Biochemist: The target is a DUF2505 domain-containing protein from Myxococcia.

Its sequence: MPKQLVIRQLLDCSEEEFWARIFASEEFNLYLYEGLGFEYELQEWNPETGYRRAKVSPTHPVPRAVARVFGDRLSYVEEGSFDPILRRYEFRVIPSAFPDRIRARGAVEVQPVSDRQCERLVTLEIGAEVMGLGRLIEAHFIATTREQYAKNAALVNEYLAGFRQ

The starting minibinder: MSEELQQKLALFAIIAAYLAAVVEEKGIDKKKFQKLKSKFERKVSKIKKKYPDDDEKMFEEIEDEAVEFVDEVKEEIKKN

Computed backbone of the complex, before any changes:
């Protein structure tokens, strides 16, 4: 059974601002991933279909044993589509290591709270079928993702505050 | 054990899984790989008991063993 993670966060923007100025913004995504310790590379963006594909690569130090095994293969691709009718972004994460044995998927929805705030709902699933180590891989994904989304929300609000100055 | 240390240690489990897949793909003797993996796991267990309250020393020693494990597996791959 895949592991699930549900994250709810208040953001200092309206729902429309979130989709237009945060989600759809290459500038924000560069700002976000740099703040998280990654390099963001937009590979494809089709505004007519809502399809997006981006490569994310770590720029922060990794343990020596990890680097010795994976080298340049520590990246992942996020691939997803925004549905403007449902106002829902569905995506998958395709790691460079074990792409066929790790299934990571998610969805982003936003509910308005006020003219100045919204609540972002992120749902995530991960399943890993790797020689009895799937539980450890799944736990690692859950723990790091929870931490990264906490930092993500802070970076969103910092970006918005800086933009409005 | 801190959350950061747990995340780092989980990466070593991922490495072991990756190397297992490589060993299987290349048709290398799985018994030799499992012996090396068990050796590494036993060393990790001992280090965790040795440093229950010192995450930095625990991680430093586990990382040294992980590098040795990787090198040992790579040597077995070269032999085949």
């Amino acid at each position: 059974m895949p592991k699930q993670l549900v994250i709810r966060q208040l953001l200092d923007c309206s729902e429309e601002e979130f989709w237009a100025r945060i989600f759809a913004s290459e500038e924000f995504n560069l700002y976000l991933y740099e703040g998280l310790g990654f390099e963001y590379e937009l590979q494809e963006w089709n505004p007519e279909t809502g399809y997006r594909r981006a490569k994310v690569s770590p720029t922060h130090p990794v343990p020596r044993a990890v680097a010795r095994v994976f080298g340049d293969r520590l990246s992942y691709v996020e691939e997803g589509s925004f549905d403007p009718i449902l106002r829902r972004y569905e995506f998958r994460v395709i790691p460079s290591a074990f792409p066929d044995r790790i299934r990571a998927r998610g969805a982003v929805e936003v509910q308005p709270v006020s003219d100045r705030q919204c609540e972002r709902l992120v749902t995530l699933e991960i399943g890993a079928e790797v020689m009895g180590l799937g539980r450890l891989i799944e736990a690692h994904f859950i723990a790091t993702t929870r931490e990264q989304y906490a930092k993500n929300a802070a970076l969103v609000n910092e970006y918005l505050a800086g933009f409005r100055q | 054990m801190s959350e950061e240390l747990q995340q780092k240690l989980a990466l070593f489990a991922i490495i072991a899984a990756y190397l297992a897949a490589v060993v299987e793909e290349k048709g290398i003797d799985k018994k030799k790989f499992q012996k090396l993996k068990s050796k590494f796991e036993r060393k990790v267990s001992k280090i965790k008991k040795k440093y229950p309250d010192d995450d930095e020393k625990m991680f430093e020693e586990i990382e040294d063993e992980a590098v040795e494990f990787v090198d040992e597996v790579k040597e077995e791959i070269k032999k085949n």

Structural biologist: Every structure and binding effect we discuss is computed rather than measured.

Biochemist: The first mutation is F59I, in the binder's helix 3, where the phenylalanine rests against target P63. What happens?

Structural biologist: Predicted affinity is lower than for the starting design, our baseline. The variant can't be placed reliably on the target. Perhaps isoleucine covers the proline less well than a flat ring does.

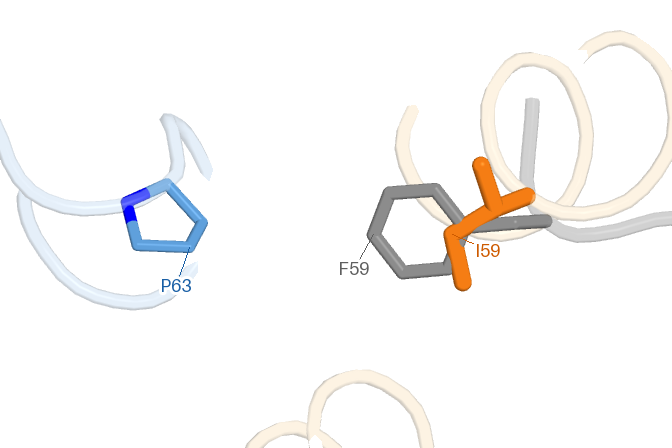
F59I beside target P63, with the old side chain gray, the new one orange and the target's residues blue. Dashes in these pictures mark polar contacts in a single prediction; some don't hold up in repeat predictions, and the text doesn't count them.

Biochemist: Binder E63, also in helix 3, touches target P63 and R64, forming a salt bridge with R64 and a hydrogen bond to its backbone. What about E63K?

Structural biologist: It is predicted to destabilize the complex, and no dependable binding arrangement emerges. Lysine probably turns attraction to the arginine into repulsion.

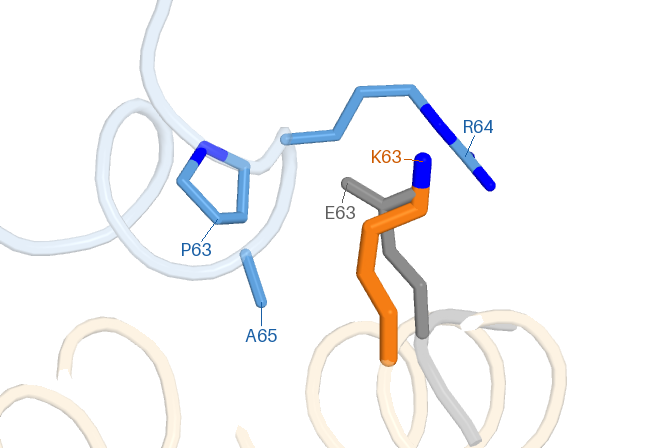
E63K overlaid on the baseline pose, near target P63, R64 and A65.

Biochemist: Farther along, binder D71 lies against target R68 and forms a salt bridge with it. How does D71Y fare?

Structural biologist: It is inferior by the score. Its contacts are uncertain, but neutral tyrosine cannot keep the charge pair, which may explain the loss.

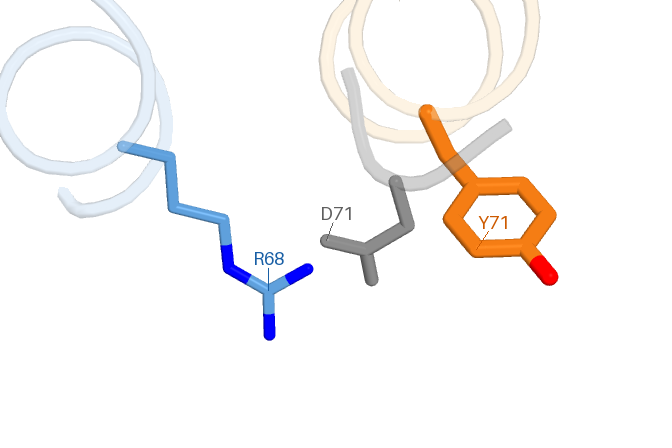
D71Y beside target R68.

Biochemist: In helix 1, binder Q7 touches target A143 and T144 and hydrogen-bonds to E147. And Q7Y?

Structural biologist: Predicted affinity is lower, with no trustworthy placement. The ring may be too bulky to sit against this target helix.

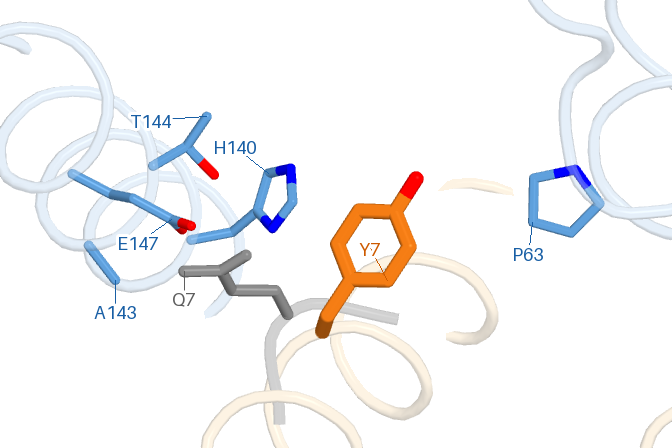
Q7Y with target H140, A143, T144 and E147.

Biochemist: Binder I15, in the same helix, nestles against target A65, V66 and V69. What does I15H do?

Structural biologist: The mutation is predicted to destabilize the complex. The geometry is unresolved, but polar histidine is plausibly a poor partner for that hydrophobic patch.

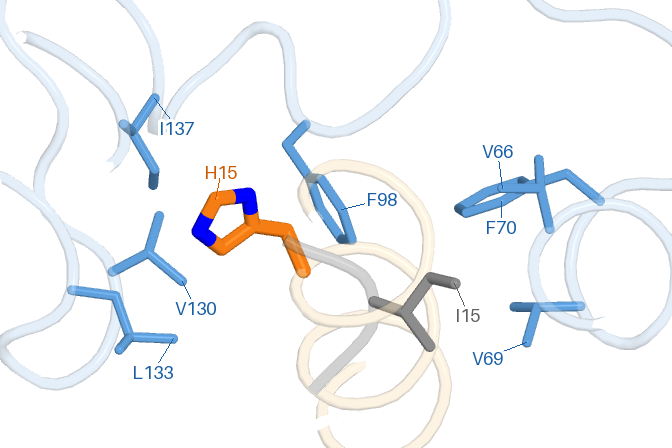
I15H among target residues including V66, V69 and F70.

Biochemist: Back in helix 3, binder V67 meets target R64, A65 and R68. How does V67Y compare?

Structural biologist: By the score, it is inferior. There is no reliable pose to inspect, though tyrosine could crowd a spot where compact valine fits.

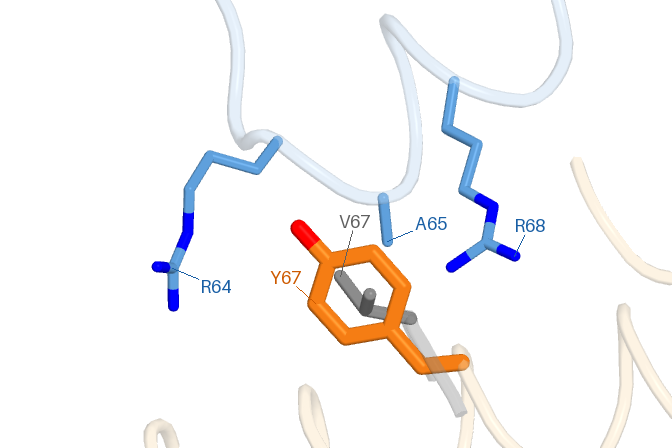
V67Y with target R64, A65 and R68.

Biochemist: A16E and Y18I come together in helix 1. Binder A16 has no consistent partner, while Y18 touches target V69, F70 and F98. The result?

Structural biologist: Predicted affinity is lower, and the placement is uncertain. Losing aromatic packing is a plausible cause, but the added glutamate could also contribute.

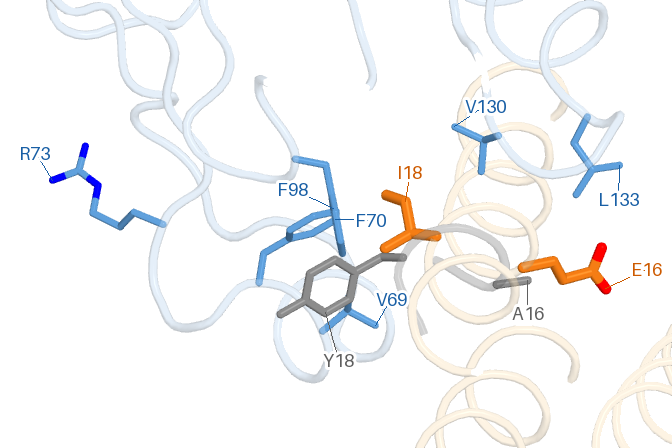
Y18I and A16E, with target residues including V69, F70 and F98.

Biochemist: Binder A13, in helix 1, only grazes target L136. What about A13E?

Structural biologist: This variant is superior by the score and becomes the baseline. Glutamate also just brushes that leucine, so the contacts don't explain the gain.

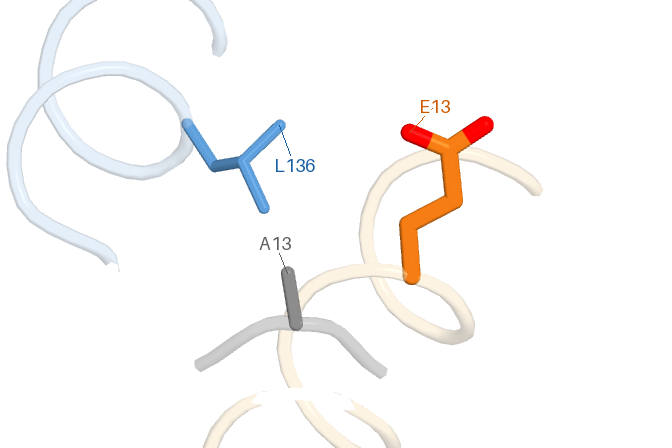
A13E beside target L136.

Biochemist: With A13E in place, E63P replaces the binder glutamate that engages target P63 and R64. What follows?

Structural biologist: Predicted affinity is much lower, and no convincing pose appears. Proline removes the charge and the backbone NH, so it probably sacrifices the salt bridge and distorts helix 3.

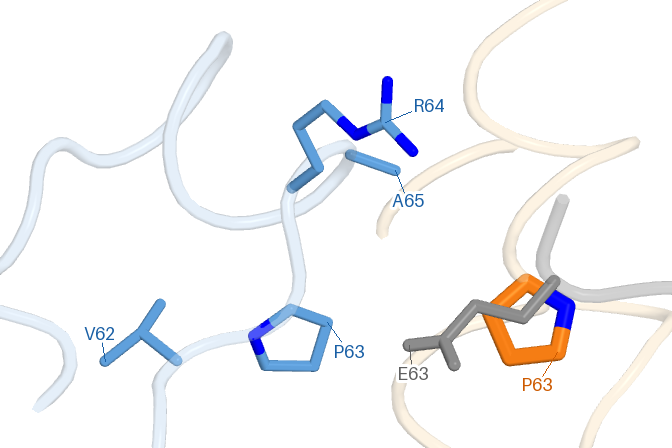
E63P with target V62, P63, R64 and A65.

Biochemist: And E63D, shortening that same side chain that pairs with target R64?

Structural biologist: That is predicted to stabilize the complex, and it joins the baseline. Aspartate keeps the glutamate's contacts and adds a hydrogen bond to the backbone of target A65, while binder L11 regains contact with target P63. The shorter reach seems to position the carboxylate well at the start of the target helix, where backbone NH groups lack helical partners.

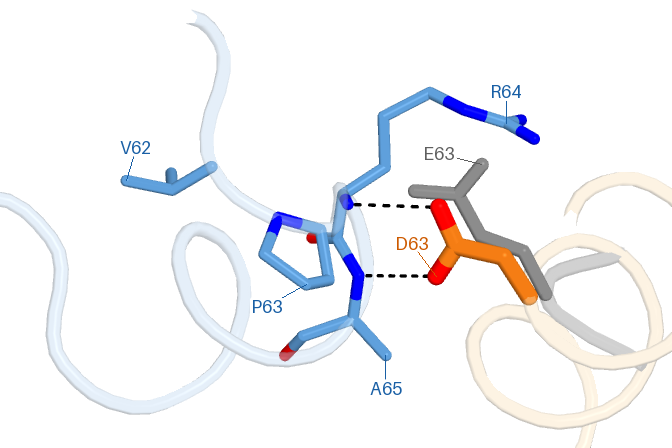
E63D with target V62, P63, R64 and A65.

Biochemist: Binder E41, in helix 2, makes no lasting contact with the target. Does E41D matter?

Structural biologist: It comes out inferior by the score. Aspartate finds no steady partner either, but binder Q7 loses its contact with target T144 and a hydrogen bond to the backbone of A143. Any effect is presumably indirect, perhaps because aspartate favors helices less.

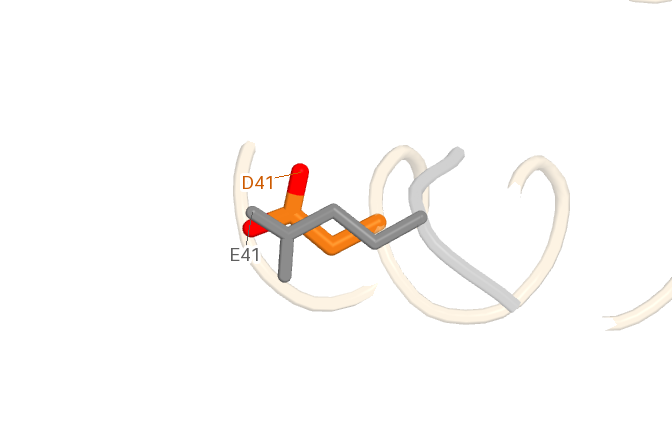
E41D, with no target residue near enough to draw.

Biochemist: Next are E4Y and F12W in helix 1. Binder E4 sits near the similarly charged target E147, and F12 lies against target P63 and A65. How do they do?

Structural biologist: Together they are predicted to destabilize the complex greatly. Tyrosine only skims target E147, and tryptophan hardly meets A65. Binder Q7 and L11 also lose their packing against target A143 and P63, respectively. The larger rings may disturb how the helix sits, but their effects can't be separated.

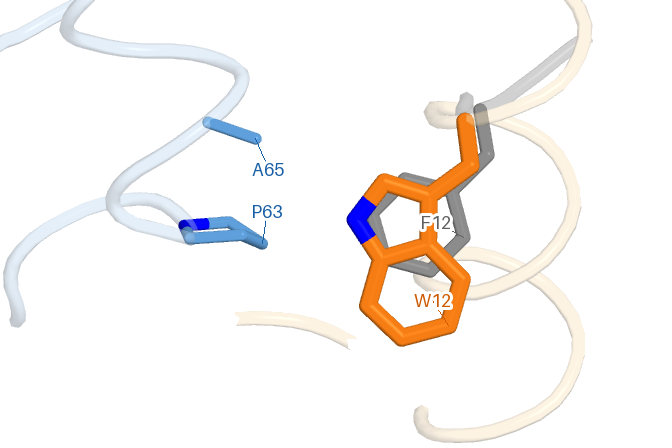
F12W beside target P63 and A65.

Biochemist: What about Q7I with A10Q, also in helix 1? Binder Q7 touches target A143 and T144, hydrogen-bonding to E147 and the A143 backbone. Binder A10 scarcely reaches target H140.

Structural biologist: Predicted affinity is higher, and both mutations enter the baseline. Binder I7 lies against target A143, T144 and E147, and its backbone hydrogen-bonds to H140. Binder Q10 touches and hydrogen-bonds to that histidine too. Elsewhere, binder E4 and I14 gain contact with target E147 and F70, respectively, while binder L11 and F12 let go of target P63. The new packing and bonds may outweigh those lost, though neither mutation can be credited alone.

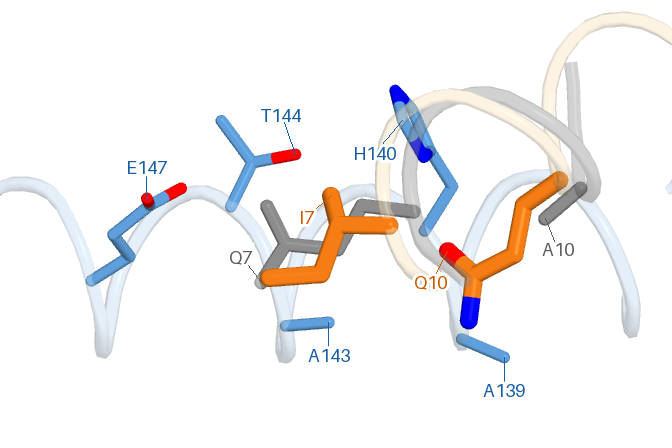
Q7I and A10Q with target A139, H140, A143, T144 and E147.

Biochemist: Binder E4 now touches target E147 and forms a salt bridge with K151, while binder I7 covers target A143, T144 and E147. What do E4R and I7Y do together?

Structural biologist: The variant is far inferior by the score. Arginine has no stable contact, and tyrosine retains only target A143. Binder L11 and F12 recover target P63, but binder I14 and Y18 lose target F70. The broken salt bridge and the bulky ring could both contribute, the latter echoing Q7Y.

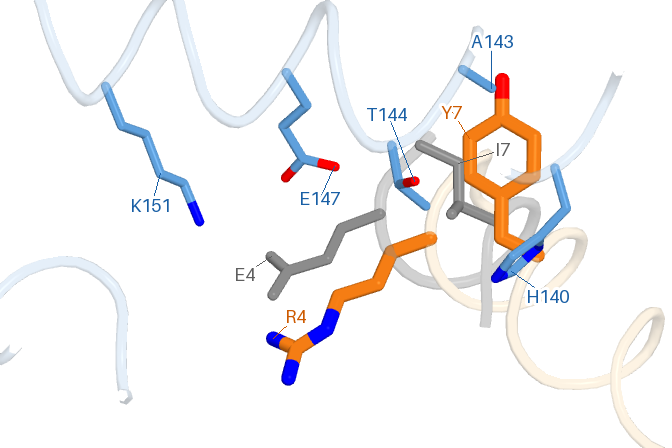
I7Y and E4R with target H140, A143, T144, E147 and K151.

Biochemist: And Y18M with D63E? Binder Y18 contacts target V69, F70, F98 and M131, while binder D63 pairs with target R64 and bonds to the R64 and A65 backbone.

Structural biologist: Predicted affinity is much lower, with no reliable placement. D63E undoes an earlier gain, and methionine may cover the hydrophobic patch less well than a ring, but each one's share is unknown.

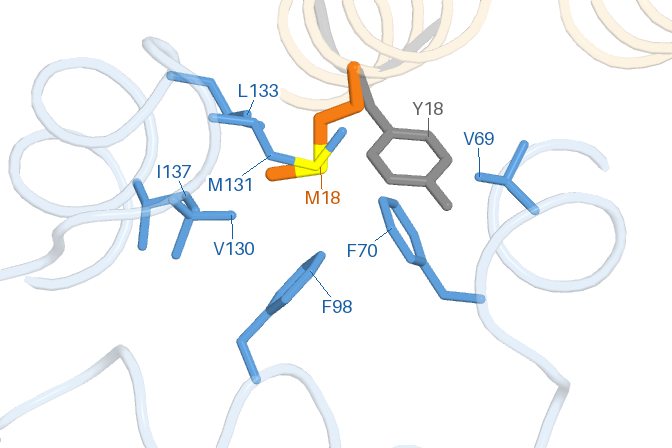
Y18M overlaid on the baseline pose, near target residues including V69, F70, F98 and M131.

Biochemist: Which design is best overall?

Structural biologist: The one carrying Q7I, A10Q, A13E and E63D. Its interface is confidently modelled, and its predicted affinity is much higher than the starting design's.

Its sequence: MSEELQIKLQLFEIIAAYLAAVVEEKGIDKKKFQKLKSKFERKVSKIKKKYPDDDEKMFEEIDDEAVEFVDEVKEEIKKN

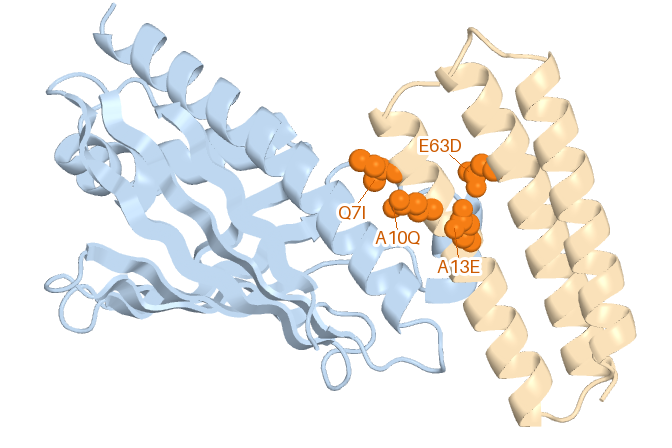
The final complex, with the target pale blue, the binder pale orange and side chains that differ from the start as orange spheres.

Biochemist: So what does this target want from a binder?

Structural biologist: The predictions favor a largely hydrophobic face on helix 1. Binder L11, F12, I14 and I15 cover the surface around target A65, V66, V69 and I137, and an aromatic ring at binder position 18 meets target F70 and F98. Isoleucine at 7 and glutamine at 10 are favored as a pair around target H140, with acidic binder E4 near target K151.

On helix 3, they favor phenylalanine at 59 against target P63, compact valine at 67, and acids facing target R64 and R68, especially aspartate at binder positions 63 and 71.

They disfavor tyrosine at binder positions 7, 67 and 71, histidine at 15, isoleucine at 59, lysine or proline at 63, and aspartate at 41, away from the interface. Keeping binder E4, F12 and Y18 also looks prudent, though the evidence there comes only from paired mutations.